Side-chain changes in a minibinder against a colicin immunity protein

The starting design was a 92-residue minibinder that lay with its first and third helices against a colicin immunity protein from Pseudomonadota. All structures here were modelled and all binding effects predicted from them, with nothing measured.

Target sequence: MKNLDKNFLTETLQLVLDAIELHKNKMPAPLSIDVLNLVRKELEEMIKVMDPQIYTPSYPRFIIDWPDDTGLIEKLVDVDYYYKKIKNTK

Starting design: MSPAEMEQIERNKRHARQLRRYARYNIADLVPPEELEYINRILDRLFERAAELAESPDEEDVREFNRIIDTLWDLVYRYEKIYRERERAANQ

Here is the predicted structure of the unmutated complex.
């Protein structure tokens, strides 16, 4: 598995935004609008900071009890895992 | 058993199962084998109780399930934080 970079986070954020749009259009979509907005905000902060010591996401707690027909939840869990492995020197 | 009760049971079972998987992936890579065996003994005891309670639609069992799940999340995050700090310190 490759190390996490901004492009991977940005692609994941786009999947979350796409899911939000599906909900707005009353189409089948993963999670709920409220949970997706929480995840969106956390991904945006992760992209901005790219340092788990400065910002650590909390979203896994709110998503892993949902059905995962599309695989979005598994991807979000993977993103959390690899983000926390980012090593920055200061 | 009502459809709502069935949905609650399935959600609880999924939560416990997925949290157990999350803990194994996020802790196992950080923790030395001897310490991991001890931590897993603690977590597995709580996971087994959660699995038993997840099968019940009873309101009191659901409240106990939620309390155990909250405890498990707190423990998993605490162990993850402790061992990430130890790993970082060892690399300095």

On helix 1, binder R11, R14, H15 and Q18 met the target loop from I64 to P67, while binder Y22 and D29 reached the target helix bearing D80, Y81 and K84. On helix 3, binder W73 rested on target P60, R61 and I64, and binder D70 and D74 formed salt bridges with that arginine. Further along, the helix met target K84, K87 and Q53. Each trial began from the best design so far, called the incumbent.

Trial 1 made the binder change R14→D in helix 1. The arginine had lain against target D65, W66 and P67, hydrogen-bonding to the D65 backbone. Predicted affinity fell below that of the starting design. The variant could not be placed reliably, perhaps because a short acid cannot donate that bond and would repel target D65.

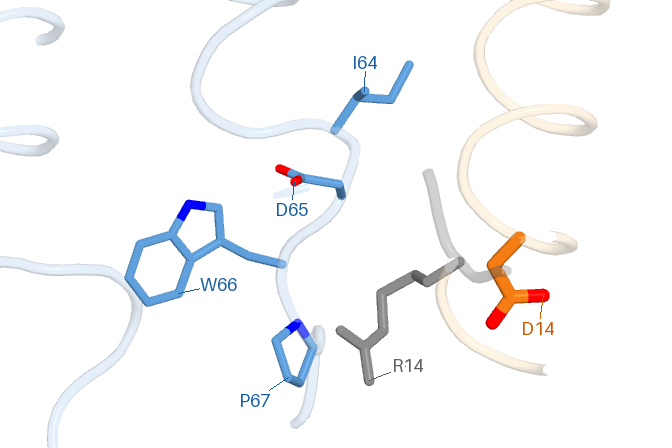
R14→D beside target I64, D65, W66 and P67, with the old side chain gray, the new one orange and target residues blue. Each close-up shows one of several predicted models, with close polar atoms joined by dashes; the text follows the consensus of the predictions, so the two can differ.

Trial 2 introduced Y77→E in helix 3, where the tyrosine had only grazed target S58, P60, R61 and K84. The predicted effect on binding was positive, and the variant became the incumbent. The glutamate formed a salt bridge with target R61, and binder R14 gained a hydrogen bond to the target W66 backbone. A complementary charge probably served better than a loosely placed ring.

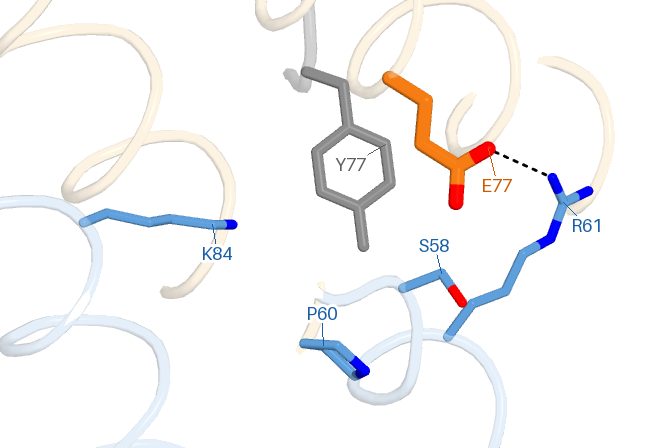
Y77→E with target S58, P60, R61 and K84.

Trial 3 tested R88→T at the end of helix 3, against target Q53. According to the prediction, the variant bound much like the incumbent, which stayed. Threonine also rested on Q53, suggesting that this contact needed no charge.

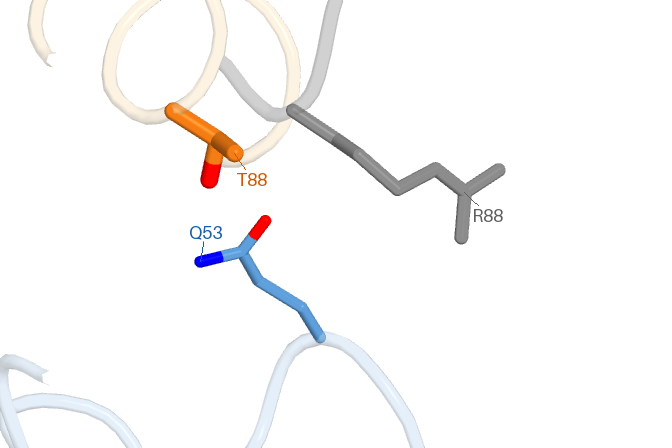
R88→T beside target Q53.

Trial 4 combined Q18→M, D29→E and R84→D. Binder Q18 had touched target I64, D29 had bonded to target Y81 and K85, and R84 had leaned on target K84. Predicted affinity dropped sharply. Methionine and glutamate kept their partners, but the new aspartate made no lasting contact, and binder R14 lost its bond to target W66. No single change could be blamed.

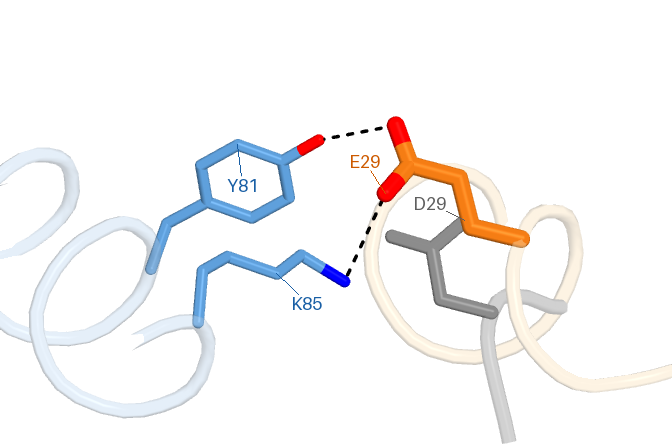
D29→E with target Y81 and K85.

Trial 5 brought together Q18→R, A28→G and D70→N. The glutamine had touched target I64, the alanine had no regular partner, and the aspartate had paired with target R61. The computed effect was positive, and all three were carried forward. Binder R18 hydrogen-bonded to the backbone of target I64 and W66, N70 to target R61, and N26 to target K84, although binder R11 lost its salt bridge to target D65. Arginine's reach to the loop backbone may explain the gain, but it was not tested alone.

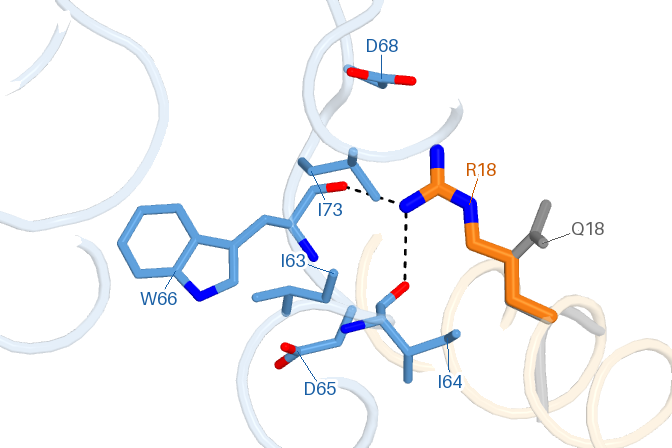
Q18→R among target I63, I64, D65, W66, D68 and I73.

Trial 6 made H15→F, E77→K and R84→K. Binder H15 had touched target I64 and D65, E77 had paired with target R61, and R84 had met target T56 and K84. The variant was predicted to bind far worse than the incumbent, and no dependable pose emerged. Lysine facing target R61 plausibly brought repulsion, though the larger ring at 15 may also have mattered.

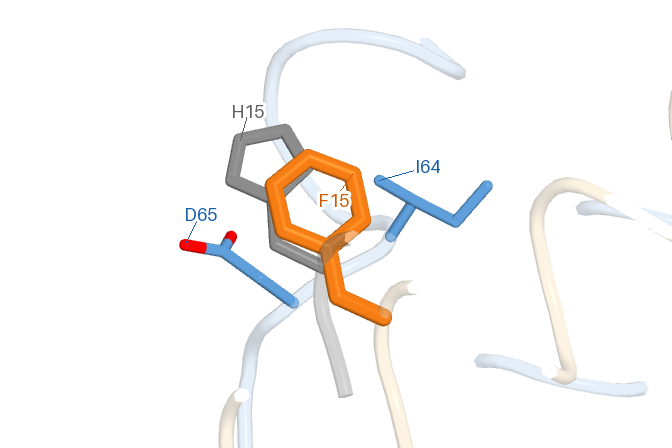
H15→F beside target I64 and D65.

Trial 7 combined Y22→W, W73→E and D74→Q. The tyrosine had contacted target P60, I64 and K84, the tryptophan had covered target P60, R61 and I64, and the aspartate had paired with R61. Computed affinity was greatly lowered, and the binder's placement became uncertain. Altering both rings probably disrupted the shared packing around target P60 and I64.

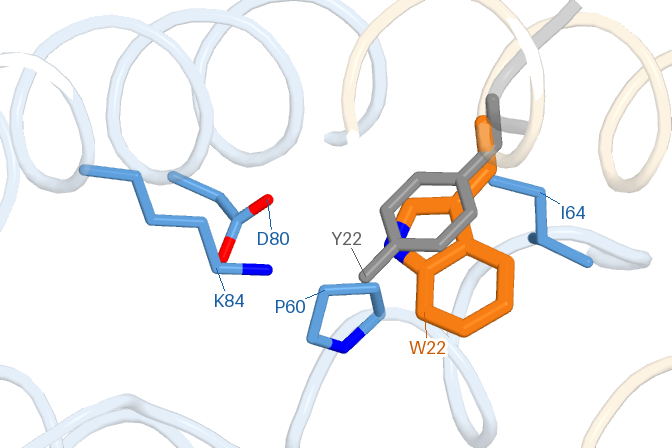
Y22→W, laid onto the earlier pose, with target P60, I64, D80 and K84.

Trial 8 tried R11→Y, R18→V and W73→Q. Binder R11 had touched target D65, R18 had held the target loop's backbone, and W73 had covered target P60, R61 and I64. The predicted effect was strongly negative, with no reliable arrangement of the complex. Valine's side chain cannot hydrogen-bond and glutamine lacks a broad nonpolar face, so either loss could have contributed.

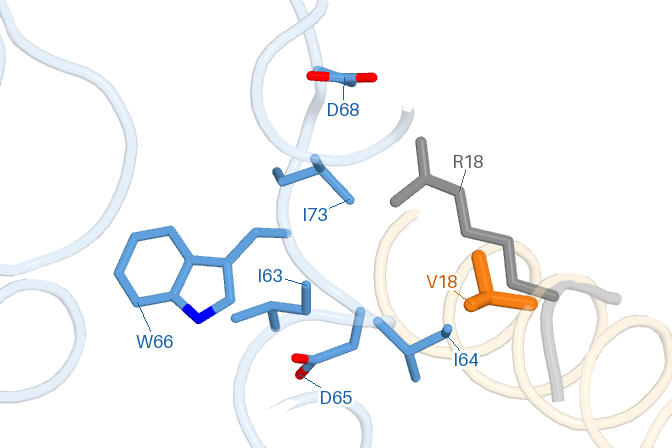
R18→V, laid onto the earlier pose, near target I64, D65 and W66.

Trial 9 placed A23→Y in helix 1, at a position without sustained target contact. The variant was predicted to bind worse than the incumbent. Tyrosine found no partner either, so the contacts did not explain the result.

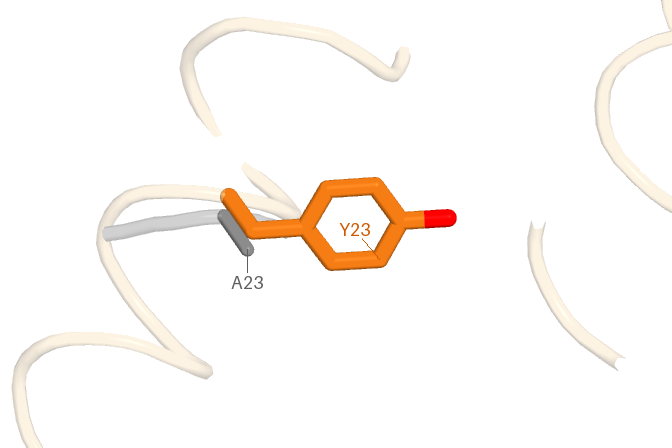
A23→Y, with no target residue near enough to draw.

Trial 10 made E87→L late in helix 3, where the incumbent's glutamate only brushed target Q53. Predicted affinity was essentially unmoved, and the change was not kept. Leucine brushed the same residue, consistent with a peripheral position.

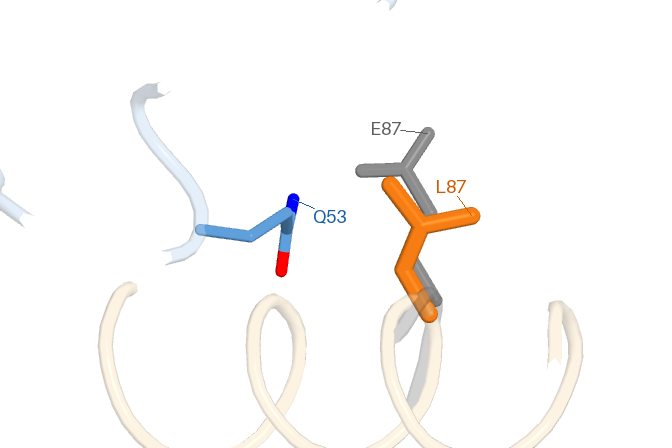
E87→L beside target Q53.

Trial 11 used E77→D to shorten a binder acid paired with target R61. The modelled effect on binding was negative. The salt bridge persisted, so glutamate's extra methylene may simply have allowed better geometry.

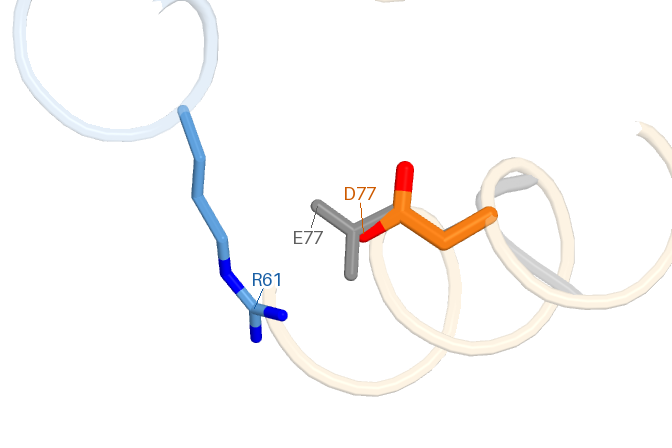
E77→D beside target R61.

Trial 12 made W73→S alone, replacing the ring that lay across target P60, R61 and I64. The prediction had this variant binding far worse than the incumbent, and its pose was unresolved. Serine was probably too small and polar to cover the proline, the isoleucine and the arginine's hydrocarbon stem.

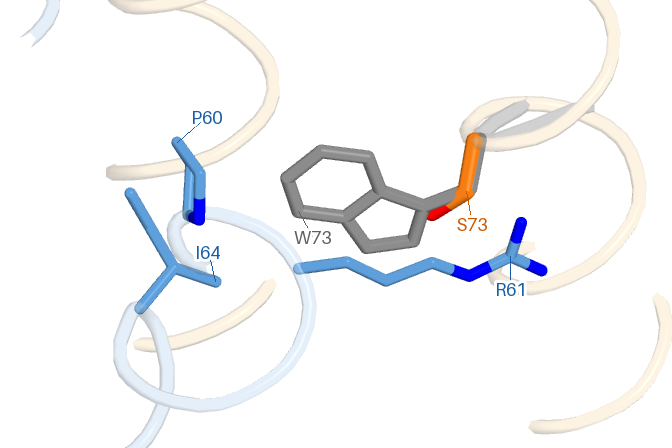
W73→S, laid onto the earlier pose, with target P60, R61 and I64.

Trial 13 tested H15→Y, where histidine sat against target I64 and D65. Predicted affinity fell steeply. Tyrosine kept both partners, while binder R11 traded packing on target D65 for a salt bridge. These contacts did not account for so large a loss, though the bigger ring may have fitted poorly.

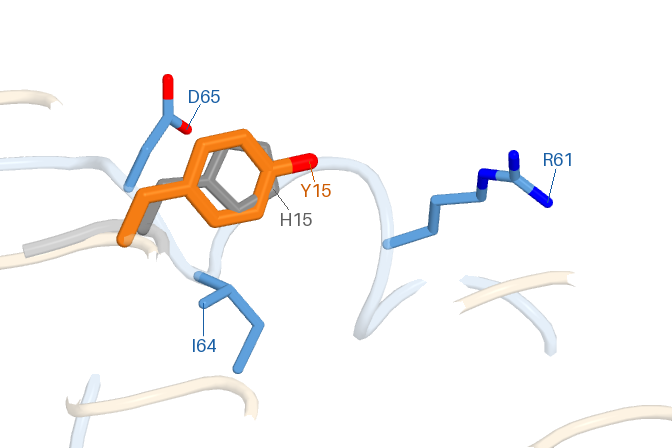
H15→Y with target R61, I64 and D65.

Trial 14 introduced Y25→R in helix 1, where tyrosine lay against target Y81. The predicted effect was positive, making this the incumbent. Arginine still lay against Y81 and added a salt bridge to target D78, probably benefiting from both its long stem and its charged tip. Elsewhere, binder R11 regained its salt bridge to target D65, Y22 hydrogen-bonded to target D80, and D29 settled against target Y81.

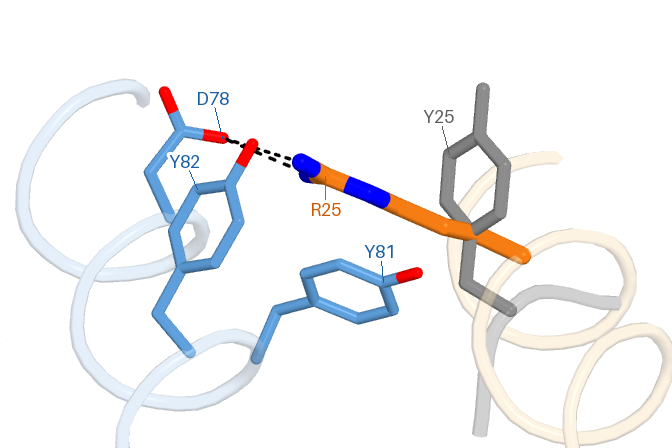
Y25→R with target D78, Y81 and Y82.

Trial 15 altered the end of helix 3 with R84→Y, E85→R and R88→H. Binder R84 had been near the like-charged target K84, while E85 skimmed target Q53 and R88 rested on it. The variant was predicted to bind about as well as the incumbent and was set aside. Tyrosine met target P52 and Q53, histidine kept Q53, and the new arginine had no lasting partner. This end appeared fairly tolerant.

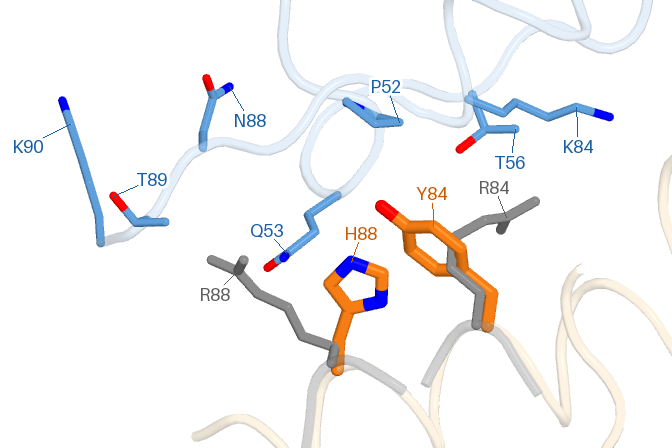
R84→Y and R88→H near target P52, Q53, T56 and K84.

Trial 16 made K13→L at a helix 1 position that did not engage the target. Predicted affinity was neither appreciably raised nor lowered, and lysine stayed. Leucine also remained out of contact, which likely explains the indifference.

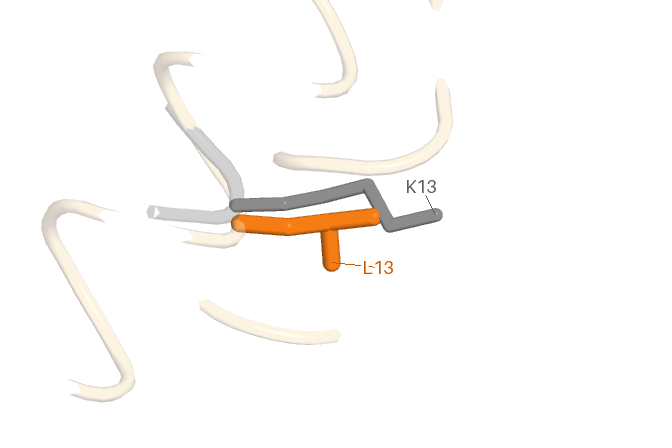
K13→L, with no target residue near enough to draw.

Trial 17 combined R14→Q, H15→Y and R25→L. Binder R14 had bonded to the backbone of target D65 and W66, H15 had touched D65, and R25 had engaged target D78 and Y81. The computed effect was strongly negative. Glutamine hardly reached the loop, tyrosine touched target I64 and D65, and leucine kept only Y81. New salt bridges from binder R18 and R21 to target E74 and D78 apparently could not compensate, though H15→Y had been very costly by itself.

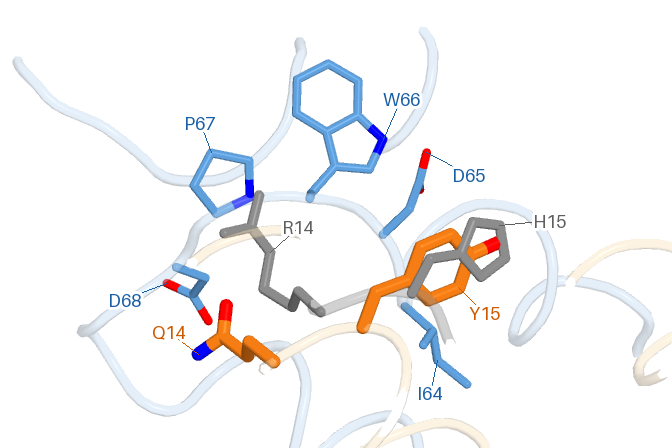
R14→Q and H15→Y along target I64 to D68.

Trial 18 made R11→Y, H15→Y and R18→T. Binder R11 and H15 had contacted target D65, and R18 had bonded to the backbone of target I64 and W66. The variant was predicted to bind far worse than the incumbent. Binder Y11 hydrogen-bonded to target D65 and Y15 to the target R61 backbone, but threonine merely touched target I64, and binder R14 lost its backbone bonds. A loosened hold on the loop may have added to the cost of H15→Y.

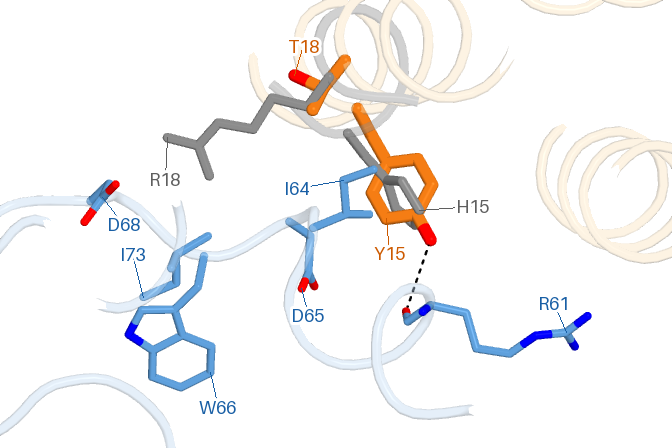
R18→T and H15→Y near target R61, I64, D65 and W66.

Trial 19 combined R14→K, D74→A and R84→Y. Binder R14 had gripped the target loop, D74 had paired with target R61, and R84 had sat near target K84. Predicted affinity was much lower. Lysine paired with target D69 instead, alanine lost contact, and tyrosine met target P52 and the K84 backbone. Because R84→Y had appeared in a neutral variant, the lost loop bonds and R61 salt bridge were the likelier causes.

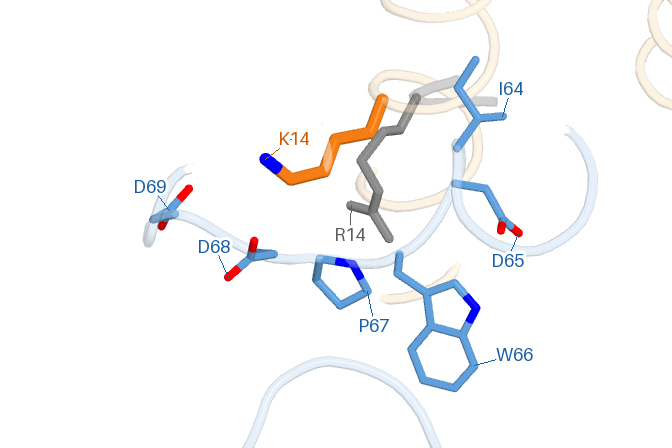
R14→K along target I64 to D69.

The best design overall came from trial 14 and carried Q18→R, Y25→R, A28→G, D70→N and Y77→E. It was predicted to bind far better than the start, with a confidently modelled interface.

Final design: MSPAEMEQIERNKRHARRLRRYARRNIGDLVPPEELEYINRILDRLFERAAELAESPDEEDVREFNRIINTLWDLVERYEKIYRERERAANQ

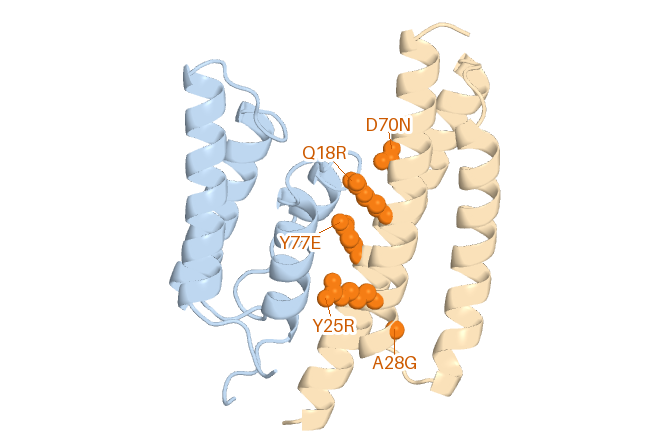
The final complex, with the target pale blue, the binder pale orange and side chains that differ from the start as orange spheres.

The predictions favored a large aromatic at binder position 73, with tryptophan covering target P60, R61 and I64, and acids at 74 and 77 to pair with that arginine. Glutamate suited 77 better than aspartate or tyrosine. On helix 1, they favored arginines at 14 and 18 to bond to the target loop's backbone, a compact histidine at 15, and arginine at 25 to span target D78 and Y81. Binder Y22 supplied both packing and hydrogen bonds, although positions 18, 22 and 74 were only ever varied in combination.

The predictions argued against an acid at binder position 14, a larger ring at 15, tyrosine at 23, a smaller polar residue at 73 and, less certainly, a positive charge at 77. Positions 13, 87 and 88 tolerated the changes tried without any predicted gain.